Side-chain changes in a nanobody against an Actinomycetota DNA-binding protein

The target is a DNA-binding protein from Actinomycetota, or possibly one domain of it: MTSPRDRAGGGDLPSGIGRPATRALEQAGITTLAAVSRHSAKELLALHGLGPKAIRVLTESLGERGLGFRVEDFQGTTP

The starting binder is a nanobody, numbered sequentially along its chain: EVQLVESGGGLVQPGGSLRLSCAASGFTFGVLMSGWFRQAPGQEREFVAAIDVNGVNTDYSDSAEGRFTISRDNAKNTVYLQMNSLKPEDTGVYFCARRFLEDTGEILTVWGQGTQVTVSS

Co-folded model of the target and the binder:
Amino acid sequence: MTSPRDRAGGGDLPSGIGRPATRALEQAGITTLAAVSRHSAKELLALHGLGPKAIRVLTESLGERGLGFRVEDFQGTTP
Amino acid sequence: EVQLVESGGGLVQPGGSLRLSCAASGFTFGVLMSGWFRQAPGQEREFVAAIDVNGVNTDYSDSAEGRFTISRDNAKNTVYLQMNSLKPEDTGVYFCARRFLEDTGEILTVWGQGTQVTVSS
Repeated sequence: MTSPRDRAGGGDLPSGIGRPATRALEQAGITTLAAVSRHSAKELLALHGLGPKAIRVLTESLGERGLGFRVEDFQGTTP
Repeated sequence: EVQLVESGGGLVQPGGSLRLSCAASGFTFGVLMSGWFRQAPGQEREFVAAIDVNGVNTDYSDSAEGRFTISRDNAKNTVYLQMNSLKPEDTGVYFCARRFLEDTGEILTVWGQGTQVTVSS
């Protein structure tokens, strides 16, 4: 649960990602879903404290806002 | 077990169009993105296009930009590649791919078997 005053003018990160994932994103300077969308899921998974469940919650939240992860991790990749 | 099956390939004249489809069966949660790659004889498989799981962000190779469009069905089981203004250099086997995230944190890529596209006079 977040207080309105704790989030005024700032983050809109979904609470369902949990505190470790929230802390990891904030330490990386990523405090909004718009900022999340500038990264790939692979980049975010490299952050300590951010795991598969957090990525699934972020994916859903991004979709609700008409956003998605950056797809850069396919670029330059071959099997 | 996820299986990807491409279709829609064929023989087409230069300047023509084809729409490739990639149907997934046995689909599970954790899909991150889908993409298309192609491989000409004697060459390495090269990136063509990618789309994120929400269908918002796309990326294209320089050769595909402006001519090809990746899209996905609302049902999320099928990804398309609309190819317009085809050229002989687009000839090759086109493979679809999906990346998904396992509960372990591992990212896996699943490939289809490919569909042949031949652009020839």

All structures and shifts in binding described here come from prediction rather than measurement.

The first mutant combines M33F in CDR1 with L101Y and T104F in CDR3, and predicted affinity goes down. Y101 keeps the leucine's contacts with target L45, P52 and I55 and adds a hydrogen bond to the P52 backbone. F33 trades target D73 for E72, while F104 finds no steady partner. Binder D103 also loses its salt bridge to target R56, but no single change can be blamed.

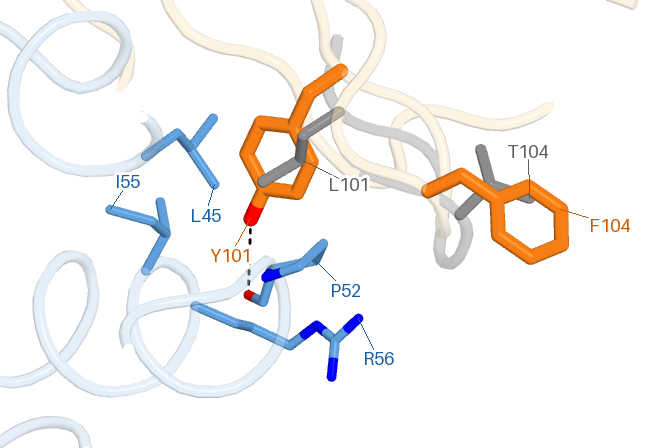
L101Y and T104F, with old side chains in gray, new ones in orange and target L45, P52, I55 and R56 in blue. Dashes in these pictures mark polar contacts in a single prediction; only those that persist from model to model count as bonds in the text.

Per the model, G35W in CDR1 of the starting design probably impairs recognition severely. The glycine only grazes target F74, and with tryptophan there the binder cannot be placed reliably. The likely reason is that a large ring has no room at this position.

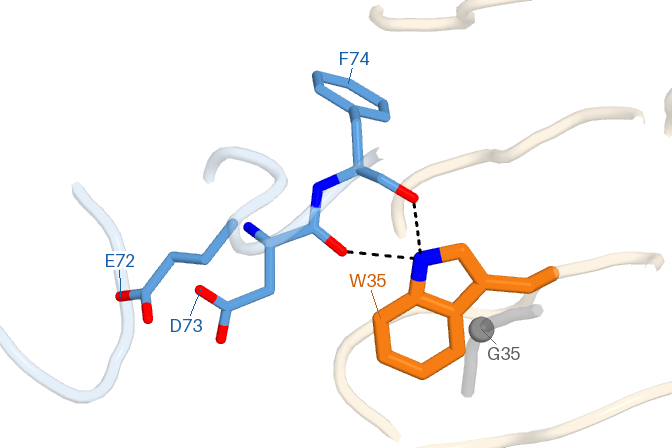
G35W beside target E72, D73 and F74.

With R99Q and E102Q in CDR3, the binder is expected to bind better. R99 hydrogen-bonds to the backbone of target D73 but holds its positive charge near target K42. Glutamine gives up that bond and still rests against target F74, so relief of repulsion may explain the gain. Position 102 stays marginal, though its share is not isolated, and binder F29 now meets target R56. Both changes are carried forward.

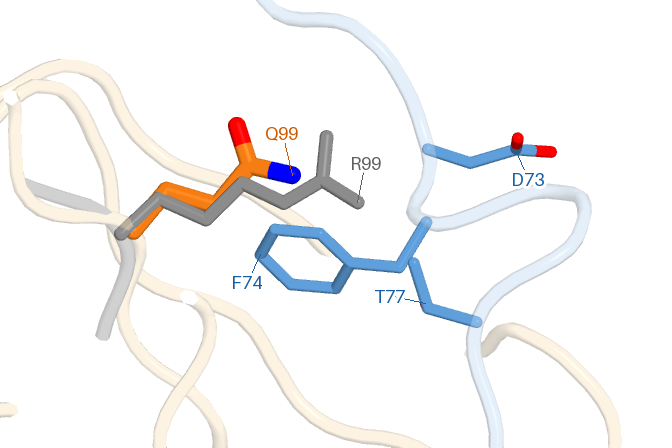
R99Q with target D73, F74 and T77.

For Q99K with D103R, both in CDR3, predicted affinity falls below that of the best design so far. K99 gains packing and a hydrogen bond with target T77, whereas R103 loses the salt bridge to target R56. Added positive charge plausibly suits a surface bearing K42 and R56 poorly.

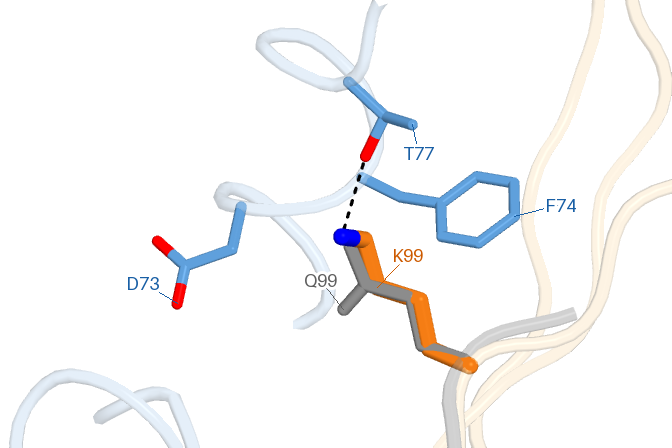
Q99K with target D73, F74 and T77.

The model suggests that G30P and L32Q in CDR1, together with L101H in CDR3, greatly impair recognition. No dependable complex emerges. G30 has no steady contact to lose, but L32 covers target A41 and L101 covers target L45, P52 and I55. Polar replacements may suit these nonpolar patches badly, and proline may distort the loop.

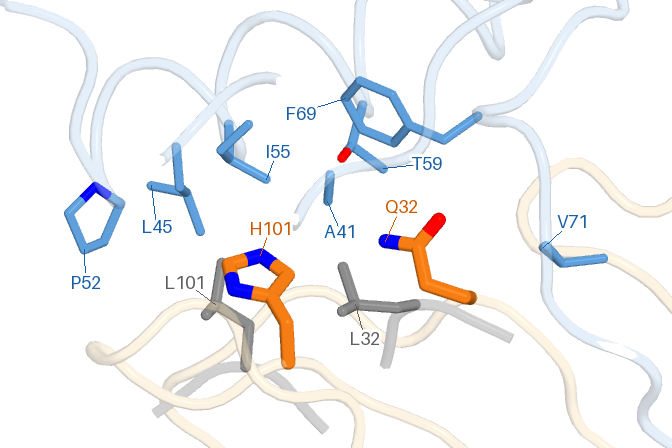
L101H and L32Q among target A41, L45, P52 and I55.

Carrying G35Y, N54D and L101F, one in each CDR, the binder is predicted to bind far worse. Its position on the target becomes uncertain. Tyrosine may crowd position 35 as tryptophan seems to, and aspartate lacks the amide donor of N54, which hydrogen-bonds to the backbone of target T59 and L67. The effect of F101 cannot be separated.

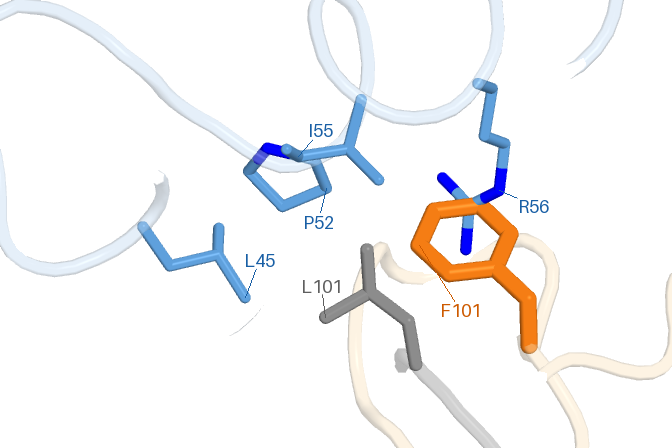
L101F, overlaid on the earlier design's pose, near target L45, P52, I55 and R56.

The next mutant joins S34F in CDR1 to D52S and N54G in CDR2, and computed affinity drops sharply. G54 loses both backbone hydrogen bonds and the contact with target G63, while S52 only brushes target G68, against which the aspartate packs. Position 34 hardly reaches target F74 either way, so a loosened CDR2 is a reasonable reading.

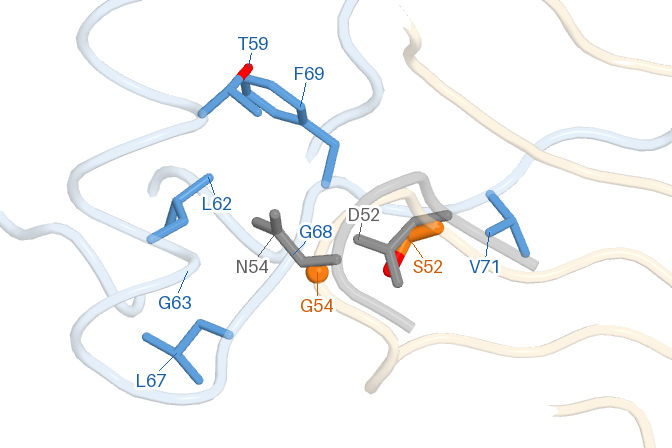
N54G and D52S facing target T59, G63, L67 and G68.

By the model's account, N54R alone probably does great harm to recognition. Arginine retains the bond to the backbone of target T59 and the contact with G63, but not the bond to L67. Framework R45 also parts from target P79. The long, charged side chain may fit poorly, although these modest losses do not fully explain so large an effect.

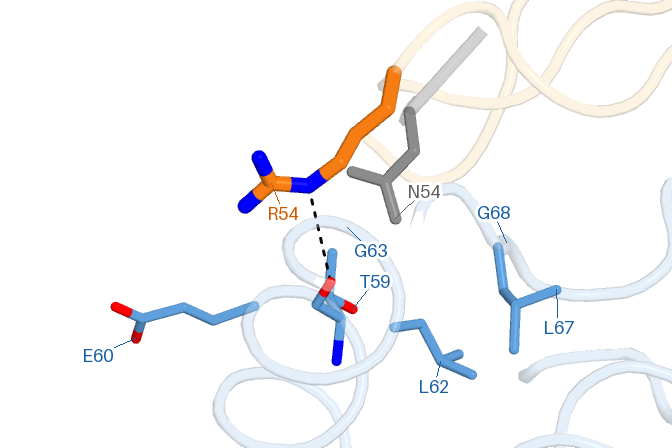
N54R facing target T59, G63 and L67.

With D52L in CDR2 and L101M and D103E in CDR3, the binder is expected to bind much worse. No trustworthy arrangement is found, so the new contacts are unknown. The CDR3 changes are chemically conservative, which casts some suspicion on replacing the aspartate that lies against target G68.

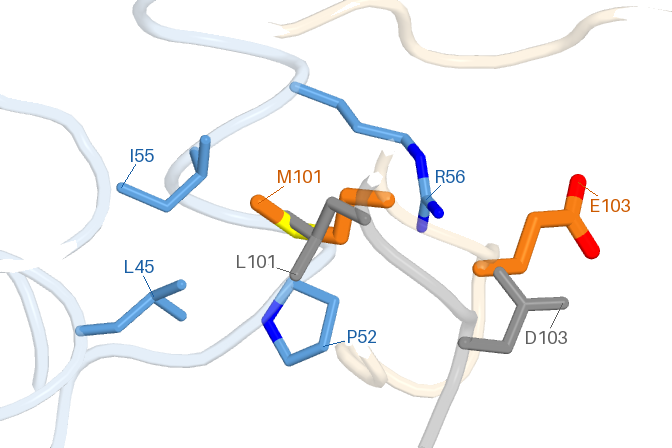
L101M and D103E, overlaid on the earlier design's pose, near target L45, P52, I55 and R56.

Pairing Q99A with D103P in CDR3 sends predicted affinity down. Alanine still touches target F74, while proline exchanges the salt bridge to target R56 for a glancing contact with P52. Either the smaller side chain at 99 or the lost charge pair could contribute.

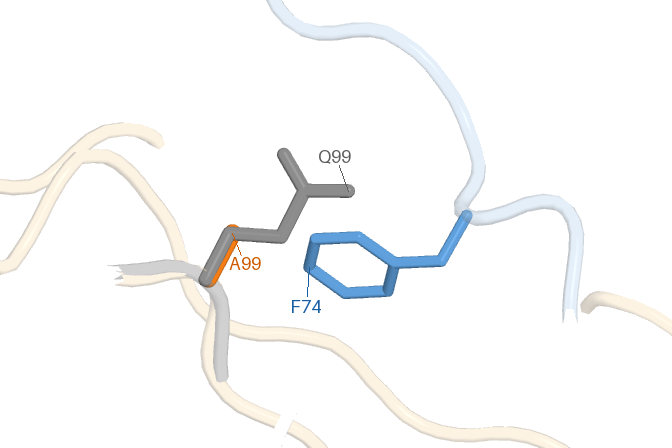
Q99A beside target F74.

Per the model, L101M alone probably leaves recognition intact. Methionine covers the same target residues as leucine, L45, P52 and I55, as befits a flexible nonpolar chain of similar size. This tolerance suggests that it was not the main liability when combined with D52L and D103E. Leucine is retained.

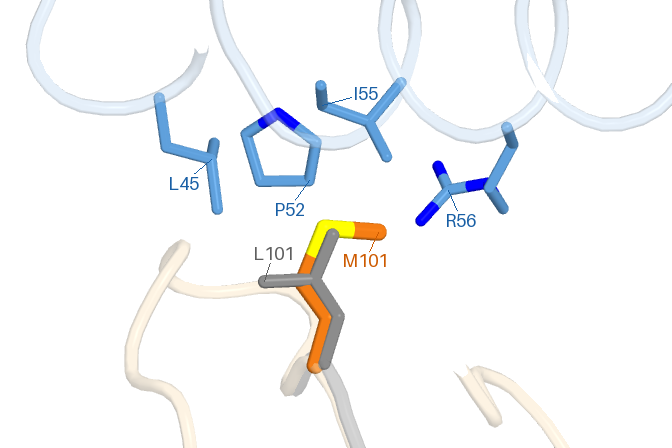
L101M against target L45, P52, I55 and R56.

With D52T as its only change, the binder is predicted to bind far worse. The aspartate lies against target G68, whereas the threonine mutant has no well-defined placement. One contact hardly explains this, but the serine and leucine mutants also fare badly, so aspartate may help to shape CDR2.

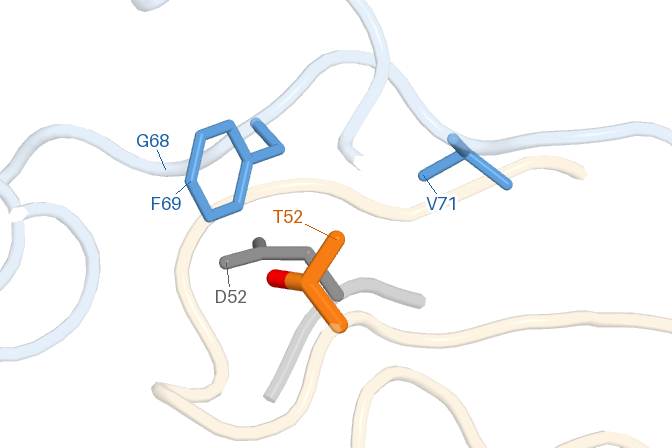
D52T near target G68, F69 and V71.

For N57K in CDR2 with D103T in CDR3, modelled affinity declines. N57 hydrogen-bonds to the backbone of target G68 and F69, while lysine bonds to S37 and G68 and leans on V71. T103 cannot keep the salt bridge to target R56, and binder A97 leaves target F74. The new contacts apparently fail to repay these losses.

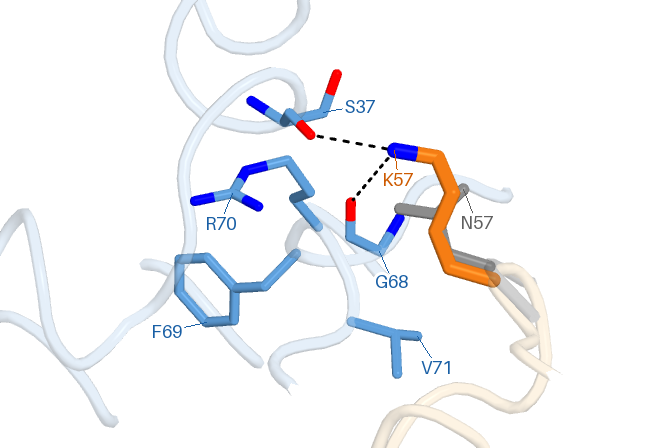
N57K with target S37, G68, F69 and V71.

The model indicates that G30F and M33A in CDR1, with D103P in CDR3, probably enhance recognition. F30 lays its ring on target R56 and T59, where glycine offers nothing, and A33 keeps target F74 while releasing V71. Framework F37 and F47 gain target T77 and Q75 respectively, and binder D52 bonds to the backbone of target F69. Together these gains seem to outweigh the salt bridge that proline removes. All three changes enter the best design so far.

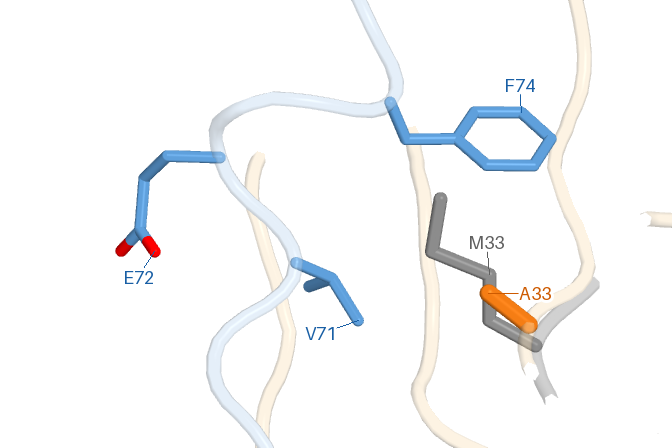
M33A beside target V71, E72 and F74.

With F30L and A33M in that design's CDR1, the binder is expected to bind much worse. L30 touches target I55 and T59 but not R56. M33 reaches target V71 and E72, yet binder F37 loses target Q75 and T77, and binder A50 loses V71. An aromatic at 30 with a small residue at 33 appears to seat the binder better, though their roles are not separated.

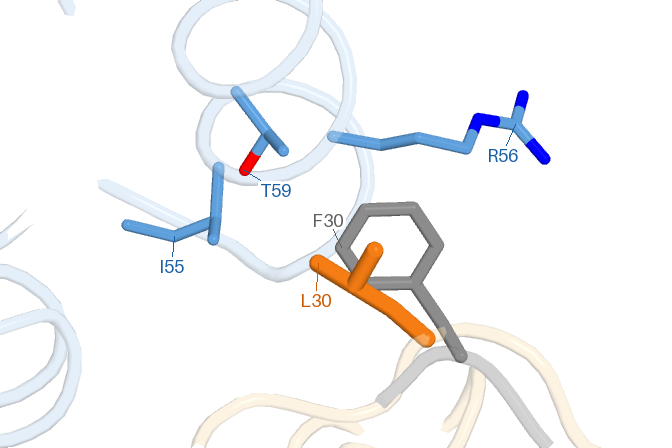
F30L against target I55, R56 and T59.

The single CDR1 change L32W lowers predicted affinity steeply. Tryptophan keeps the leucine's contact with target A41 and adds I55 and F69, while binder Q99 loses a hydrogen bond to target T77. Touching more residues need not mean fitting better, and the bulky ring may displace other parts of the interface.

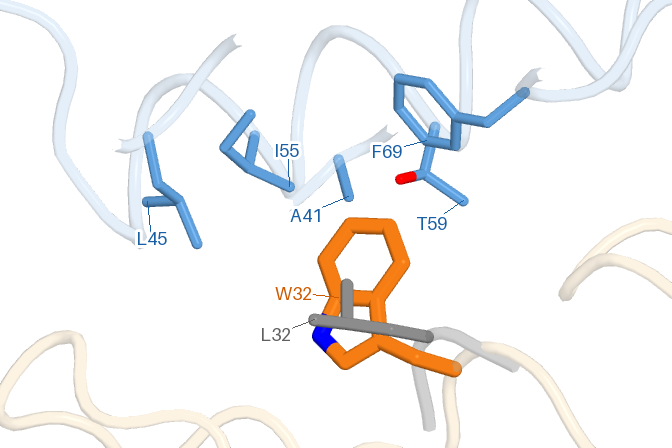
L32W among target A41, I55 and F69.

According to the model, N54Y and T58Q in CDR2 with P103D in CDR3 probably leave recognition about the same. Y54 rests on target T59 and G63 without the asparagine's hydrogen bonds, Q58 stays peripheral, and D103 restores the salt bridge to target R56. Gains and losses may cancel, and the mutant is not carried forward.

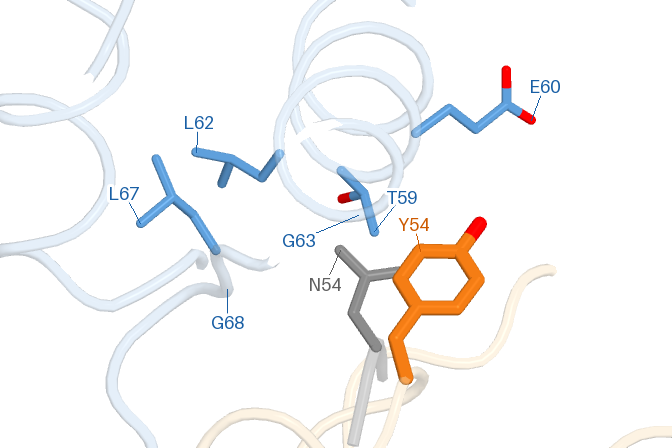
N54Y facing target T59, G63 and L67.

With V31L in CDR1, the binder is predicted to bind better. Neither side chain steadily touches the target, and binder D52 and V53 actually lose contacts, so the interface does not explain the gain. An effect on loop shape is possible. The change is kept.

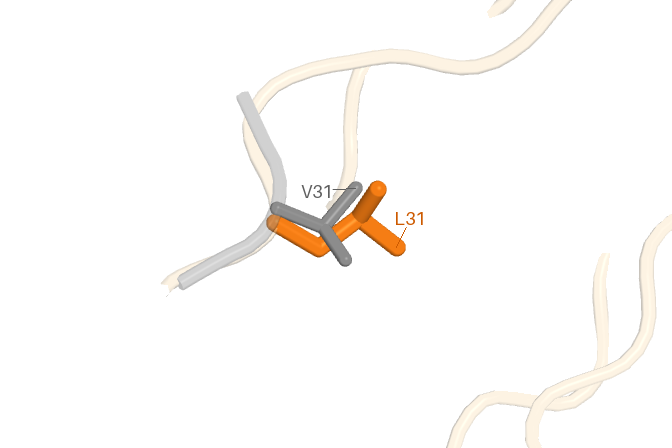
V31L, with no target residue near enough to be drawn.

Combining F30L in CDR1 with Q99K and Q102E in CDR3 brings computed affinity down. L30 keeps target R56 but trades T59 for I55, K99 preserves the contacts with target F74 and T77, and E102 remains marginal. Binder F37 also loses target Q75. Removing the ring and restoring a positive charge at 99 are both plausible causes.

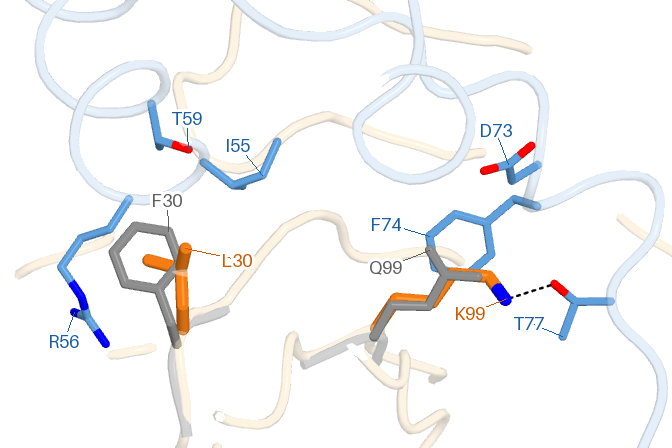
Q99K and F30L with target I55, R56, T59, F74 and T77.

The best design overall carries G30F, V31L, M33A, R99Q, E102Q and D103P, and is predicted to bind far better than the start: EVQLVESGGGLVQPGGSLRLSCAASGFTFFLLASGWFRQAPGQEREFVAAIDVNGVNTDYSDSAEGRFTISRDNAKNTVYLQMNSLKPEDTGVYFCARQFLQPTGEILTVWGQGTQVTVSS

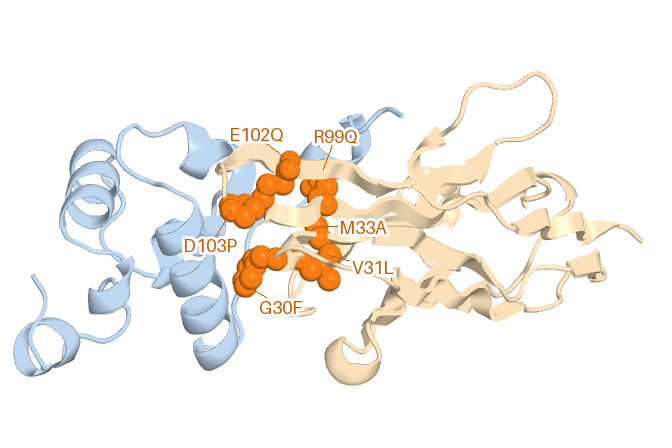
The final complex, with the target in pale blue, the binder in pale orange and side chains that differ from the start as orange spheres.

Against this target, the predictions favor broad nonpolar packing supported by hydrogen bonds to the backbone. Binder A33, F37, A50, A97 and Q99 surround target F74, with a small residue at 33, glycine at 35 and neutral glutamine at 99 in the preferred combination. An aromatic at 30 covers target R56 and T59, leucine at 32 meets target A41, and leucine or methionine at 101 fits target L45, P52 and I55. Framework R45 and W111 hold the target's C-terminal end, and leucine is favored at 31 for reasons that remain unclear.

In CDR2 the predictions favor aspartate at 52 and asparagines at 54 and 57, which bond to the backbone of target T59, L67, G68 and F69, although tyrosine at 54 is tolerated in one combination. The salt bridge from position 103 to target R56 appears dispensable once F30 and A33 are present. The predictions argue against large rings at 32 and 35, arginine at 54 and threonine at 52, and, less directly, against positive charge at 99 or 103.